An antibody Fv against a bacterial DUF7662 domain

The surface covered by the antibody lay across two helical stretches of the target, a bacterial DUF7662 domain-containing protein, and extended over neighboring loops to the C-terminal tail. The helices offered mostly small or nonpolar side chains, while the tail was rich in charges. All structures and outcomes described here came from computation, and none was measured.

Target sequence: MTSGGRLQERRSLKYIRLAAYLAKQPSDVTRLSMSFPEFEAILGETLPENARFPSWWRNDPRKMHSRAWLTAGWETEGMVGEGERVDFVRRSDGDI

Starting Fv: VH: EVKLLESGPGLVAPSESLSITCTISGFSITSYAVSWIRQPPGKGLEWLGVIYGRGRTAFNSLFKSRLSITRDNSKSQVFLEMDSLQTDDTAMYYCAKLQAMIFLDYWGQGTSVTVSS VL: EIVMTQSPKFMSTSIGDRVNITCKATQNVGFLLTWYQQKPGQSPQALIFLIEVRHTGVPARFTGSGSGTDFTLTINNVKSEDLADYFCLQTEQLPLTFGSGTKLEIK

The predicted pose of the binder on its target:
């Protein structure tokens, strides 16, 4: 039997903390800026090497990390500065 | 403080229409989706439909032909209309805030609707 | 449509006990699984969202676990105020679907 469900389970649970953090933001907060250390503190582990590339931060619902912030009601505006901060904006509800 | 409060007719005759108002404070209905849910006596919860912050709607296919969800943004009110009620539409009707697409985090107290001759 | 099946349908327990309530989905719902408590005469209240995250004000004796299609709500050290119906909810896809429900009675 494949262990595919186990691998997906680990990846999904990893980003639950991010989704919960973002979902708990007060409704009047519409923009956030987070550094990689802040992101890692929320996740409880280091970001993968690919996070240093702008493409990792695309708002792609097929990727588990992107799905976490998108599902929580946020979109990234991408990396800022020298690529060690990420800006988020509260997304308009109701996208399908 | 988030509040949702349903107001409906209580008693409706069979084949008539139901109209329920959800009055909302503590969040913007243009920023968060509002769902309607019902609970027949002694039974489980049935999701009826949703109106999103941008105004688009979606409905449970079991009820789609009979339902309409609209709103008045200036009054912070969401409206549920259901046509052609029958006795098995007797239920407690709730509106609830949908926190992104994660969960229904705040619910109204519900309004009881009885369909009886 | 994703069907959510709960077990047990009824449970009678004693104060101080540990209770497990399960919810099984016919399709993978990722992490979009929420548990609700509905006390007699009240509307549902969120307990646990995102499988394992306690909602504001929920005591630590409520925990959630599981993944994919199989989920468990655990109530440790049951108290008299835990008398309620419990429901899971999936929000992975429309229509949103609730579990069949579990009625918890306290002896």

Numbering runs sequentially along each chain and follows no antibody convention. Residues marked heavy-chain or light-chain belong to the antibody, and all others to the target. Each mutant was made from the incumbent, the best design up to that point, and compared with it.

1. The first mutant combined heavy-chain Y52I + light-chain L50D. The tyrosine had rested against I96 at the target's C-terminus, and the leucine against A19 and A20. The pair was predicted to impair binding severely, and the starting design remained the incumbent. No reliable pose emerged. A carboxylate facing two alanines would give up water without gaining a polar partner, a plausible cost, although the loss of the aromatic ring may also have mattered.

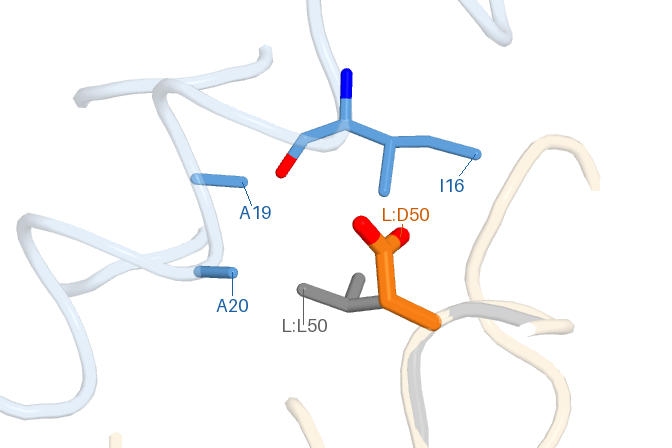
Light-chain L50D, laid onto the earlier design's pose, near I16, A19 and A20, with the old side chain gray, the new one orange and target residues blue. Throughout, dashed lines are the polar contacts of just the one model drawn; the text follows the consensus of the predictions, so the two can differ.

2. In heavy-chain S31R + light-chain R54L, the serine had only grazed D93 and the arginine had made no lasting contact. Predicted binding was essentially unchanged, so neither edit was kept. The new arginine brushed T30, R90 and D95, and the leucine brushed K24. Both positions seemed peripheral enough to accept these very different side chains.

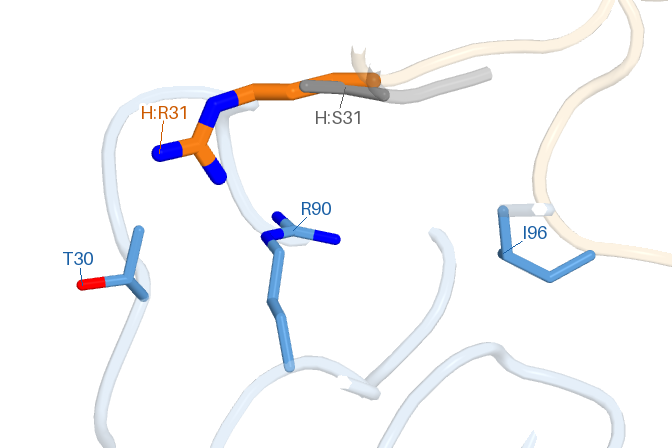
Heavy-chain S31R with target residues T30, R90 and I96.

3. Heavy-chain G26R + Y52W replaced a glycine that had no steady partner and the tyrosine that lay on I96. The prediction showed little difference, and the incumbent stayed. The arginine found no partner either, while the tryptophan settled against G94. One aromatic ring apparently could stand in for another beside the tail.

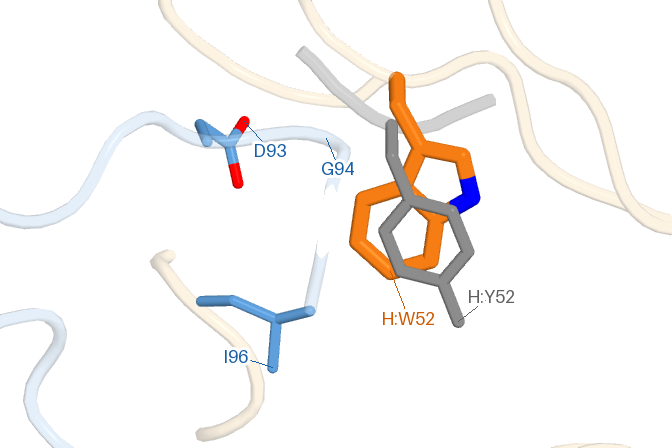
Heavy-chain Y52W with target residues D93, G94 and I96.

4. Heavy-chain S31M + light-chain E92V altered the serine near D93 and a glutamate that formed a salt bridge with R67. This mutant was predicted to impair binding and was set aside. Its placement on the target was uncertain. Valine could not have maintained the salt bridge, which offered one explanation, but the methionine's share was unknown.

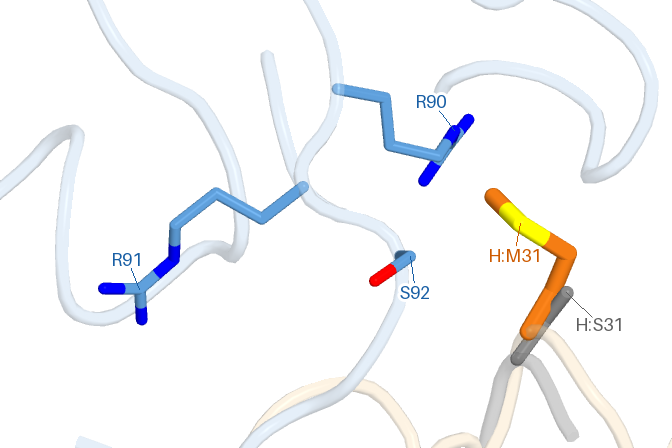
Heavy-chain S31M with target residues R90, R91 and S92.

5. The next edits were heavy-chain Y52R + A100D, at the tyrosine touching I96 and an alanine that sat against A72. A large loss of binding was predicted, and both were discarded. The model gave no dependable pose. Aspartate probably fitted poorly where a methyl group had met the helix. This was also the second severe loss to involve a nonaromatic residue at heavy-chain position 52, though each time another edit confounded the reading.

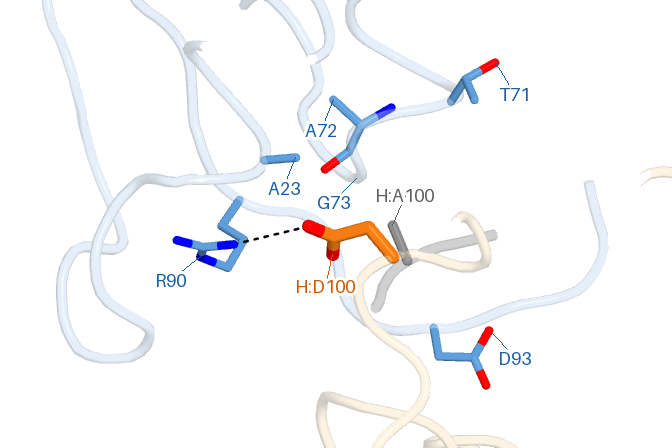
Heavy-chain A100D with target residues A23, T71, A72, G73, R90 and D93.

6. Heavy-chain S31D + light-chain F31V changed the serine at the edge of D93 and a phenylalanine that spanned S12, I16, M64 and A68. Together they were predicted to impair binding, leaving the incumbent in place. The complex could not be modelled with confidence. An aspartate near D93 might have been repelled, and valine offered less nonpolar surface than the ring, but the two effects could not be separated.

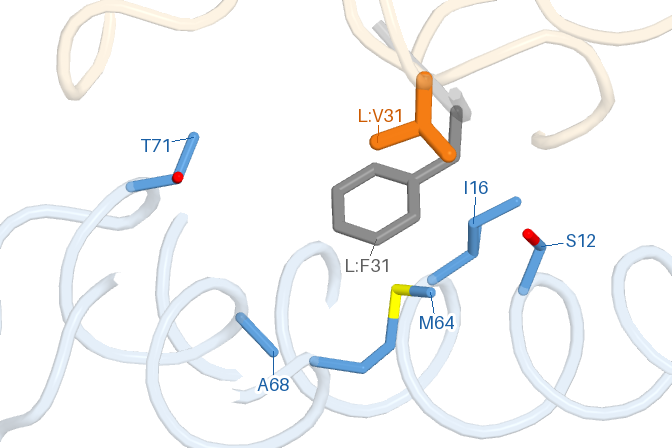
Light-chain F31V with target residues S12, I16, M64, A68 and T71.

7. Heavy-chain R56I + light-chain F49Y involved two marginal contacts, the arginine's with I96 and the phenylalanine's with A20 and K24. Binding was predicted to stay about level, and the edits were not retained. The isoleucine had no steady partner, and the tyrosine skimmed the same residues as before. Little seemed to have been either lost or gained.

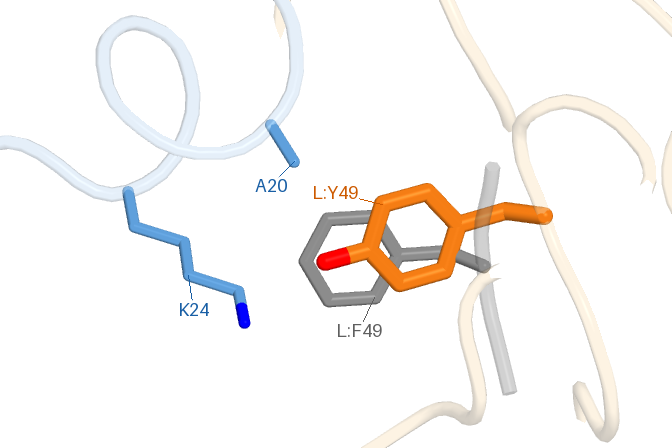
Light-chain F49Y with target residues A20 and K24.

8. Heavy-chain S31N + A100G returned to the serine near D93 and the alanine against A72. The combination was predicted to improve binding and became the incumbent. The asparagine lightly touched R91, S92 and D93, and the glycine lay loosely by T71, A72, G73 and G94. Nearby, heavy-chain Y32 gained a hydrogen bond to the S27 backbone and a contact with R90, while heavy-chain Q99 exchanged its hydrogen bond to the A23 backbone for packing against that residue. Glycine may have let the loop settle differently, or asparagine may have suited the polar tail, but neither was tested alone.

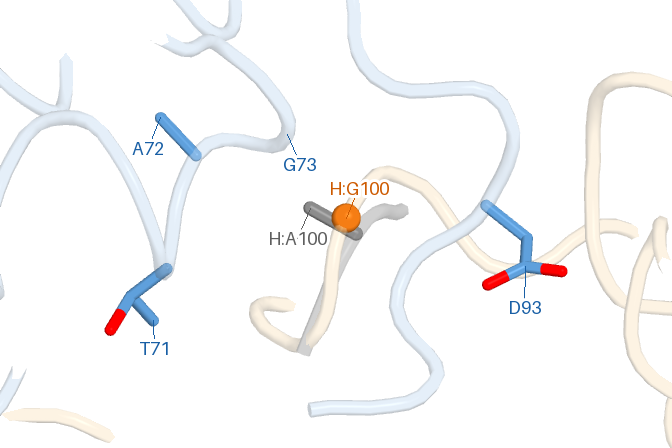
Heavy-chain A100G with target residues T71, A72, G73 and D93.

9. The single edit heavy-chain M101R replaced a methionine that touched G94 and shared a backbone-to-backbone hydrogen bond with T71. It was predicted to improve binding further and was carried forward. Arginine kept that bond, lay against T71 and I96, and added a hydrogen bond to the I96 backbone. A long side chain with a polar tip probably helped by linking helix and tail, outweighing any repulsion from nearby R67.

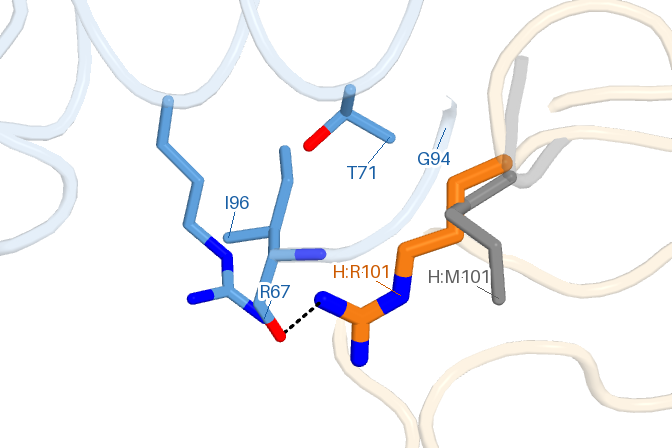
Heavy-chain M101R with target residues R67, T71, G94 and I96.

10. Heavy-chain Y32T + R101L replaced that arginine, along with a tyrosine that lay against S27 and R90 and hydrogen-bonded to both. The mutant was predicted to impair binding sharply, and the incumbent stood. Threonine made no steady contact. Leucine retained the T71 backbone bond and touched I96, but could not hydrogen-bond through its side chain. Heavy-chain K97 lost its bond to S27, and heavy-chain Q99 traded a bond to the A72 backbone for one to that of A23. Weakening two attachment points at once likely accounted for the size of the loss.

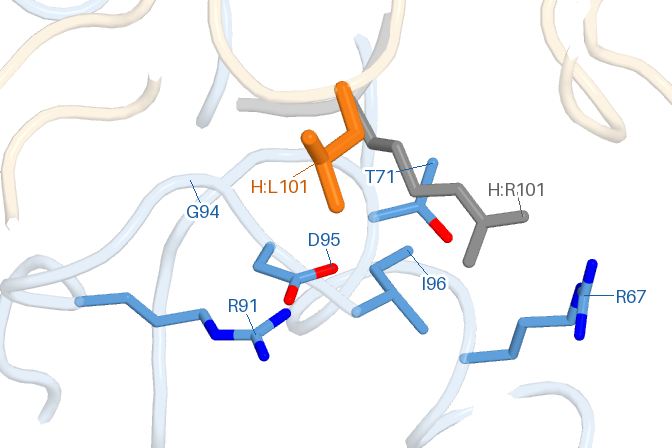
Heavy-chain R101L with target residues R67, T71, R91, G94, D95 and I96.

11. In heavy-chain G53N + light-chain F31V, the glycine had shared a backbone hydrogen bond with S92, and the phenylalanine by then rested only on I16. The pair was predicted to improve binding and took over as incumbent. Asparagine lay against D93, and valine preserved the I16 contact. Heavy-chain R56 gained a salt bridge with D93, the heavy-chain N31 backbone bonded to R90, and heavy-chain Q99 recovered its bond to A23. In exchange, heavy-chain Y32 lost its bond to S27, heavy-chain R101 its packing with I96, and light-chain L32 its contact with T71. A better fit to the tail was a plausible cause, though neither edit was isolated. The valine, part of an unfavorable pair in mutant 6, was evidently acceptable in this setting.

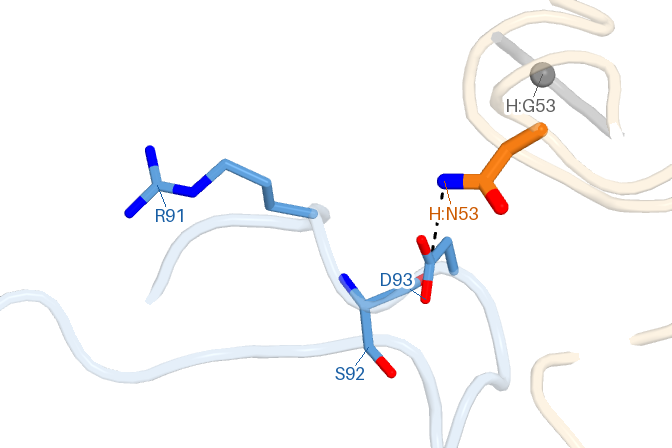
Heavy-chain G53N with target residues R91, S92 and D93.

12. Heavy-chain L98N changed a residue with no regular contact with the target. It left predicted binding much as it was and was not adopted. Asparagine likewise found no partner. Light-chain F49 gained a contact with A23 and heavy-chain R56 lost its salt bridge with D93, so that bridge appeared dispensable or easily compensated.

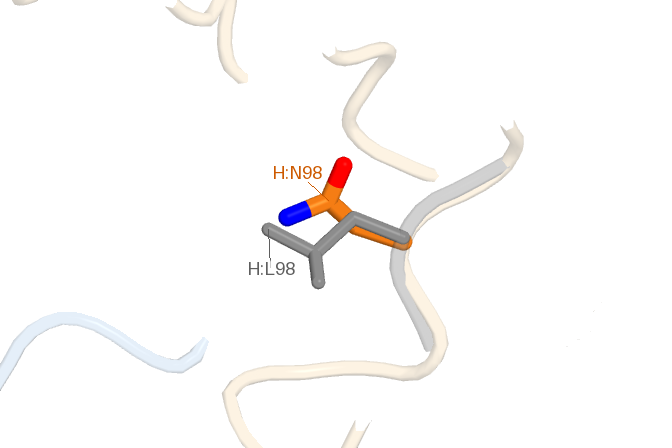
Heavy-chain L98N, with no target residue close enough to be drawn.

13. Heavy-chain Y32G removed the ring that lay against S27 and R90. On its own, this was predicted to impair binding, so the tyrosine stayed. Glycine made no steady contact, and hydrogen bonds from heavy-chain N31 to R90, heavy-chain K97 to S27 and heavy-chain Q99 to A23 also disappeared. The ring probably supported its neighbors as well as touching the target, consistent with mutant 10.

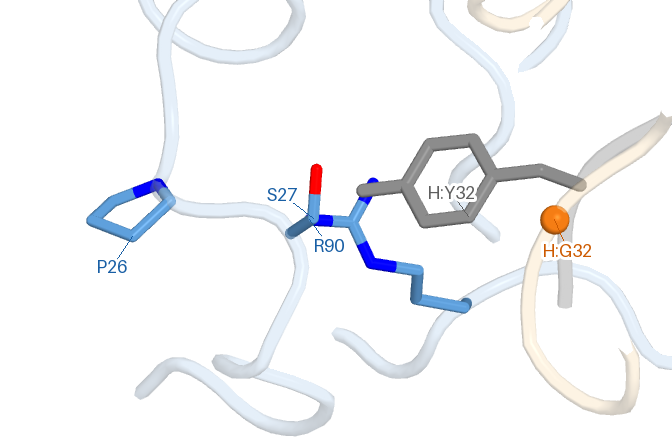
Heavy-chain Y32G with target residues P26, S27 and R90.

14. Light-chain G30D + E52L replaced a glycine without a steady partner and a glutamate that just reached I16. No appreciable change in binding was predicted, and the incumbent was retained. Aspartate grazed R67, and leucine grazed L13 and I16. Heavy-chain Y52 and heavy-chain R54 gained contacts with the tail, while heavy-chain N31 and heavy-chain Q99 lost their bonds to R90 and A23. The new side chains matched their surroundings chemically but were perhaps too loosely engaged to help.

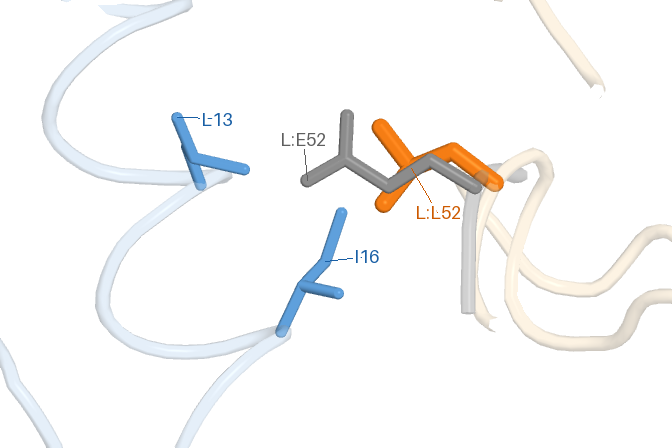
Light-chain E52L with target residues L13 and I16.

15. Heavy-chain N53S shortened the side chain that lay against D93. Predicted binding held about steady, and the asparagine was kept. Serine hydrogen-bonded to D93 through both backbone and side chain, and heavy-chain Y52 and heavy-chain R101 gained bonds to the tail's backbone. Heavy-chain R56 lost its salt bridge, and heavy-chain Q99 its bond to A23. The tail seemed to allow alternative polar arrangements of similar worth.

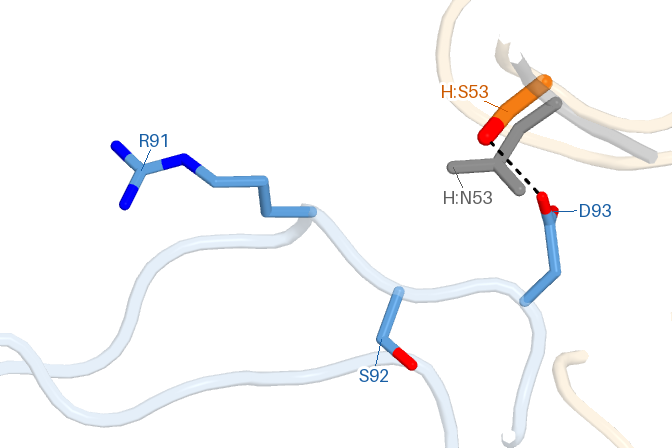
Heavy-chain N53S with target residues R91, S92 and D93.

Mutant 11 was the best design overall, carrying heavy-chain S31N + G53N + A100G + M101R and light-chain F31V. It was predicted to bind far better than the starting Fv, and its interface was modelled with confidence.

Final Fv: VH: EVKLLESGPGLVAPSESLSITCTISGFSITNYAVSWIRQPPGKGLEWLGVIYNRGRTAFNSLFKSRLSITRDNSKSQVFLEMDSLQTDDTAMYYCAKLQGRIFLDYWGQGTSVTVSS VL: EIVMTQSPKFMSTSIGDRVNITCKATQNVGVLLTWYQQKPGQSPQALIFLIEVRHTGVPARFTGSGSGTDFTLTINNVKSEDLADYFCLQTEQLPLTFGSGTKLEIK

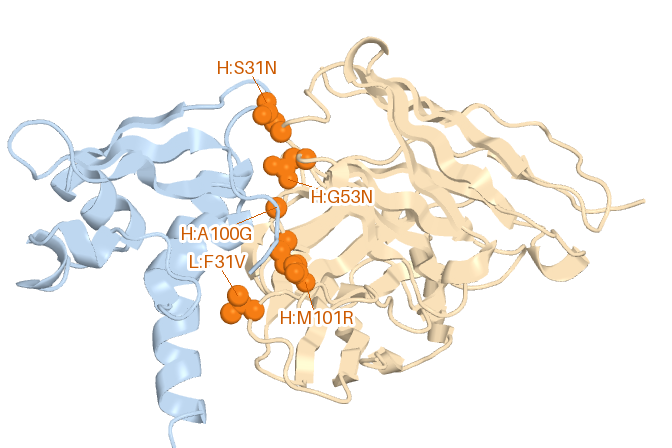
The whole final complex, with the target pale blue, the Fv pale orange and the side chains that differ from the start shown as orange spheres.

Against this target, the predictions favored a nonpolar surface over the helices and a more polar one along the tail. Light-chain V31, L50, V53 and F49 together covered I16, A19, A20 and K24, while heavy-chain I102 covered T71 and A72. The best-supported preferences, each resting on a single-edit mutant, were tyrosine at heavy-chain position 32, against S27 and R90, and arginine at heavy-chain position 101, which bonded to the backbones of both T71 and the tail. Heavy-chain K97 and Q99 added hydrogen bonds to S27, A23 and R90. Near D93, either asparagine or serine served at heavy-chain position 53. Paired edits also pointed, less firmly, to asparagine at heavy-chain position 31, an aromatic ring at 52 and a very small residue at 100.

The predictions argued against stripping the ring from heavy-chain Y32. More tentatively, they disfavored aspartate facing the helical alanines from light-chain position 50 or heavy-chain position 100, and a nonpolar replacement for light-chain E92, which had begun paired with R67. Edits that only brushed the rim of the site brought no predicted gain.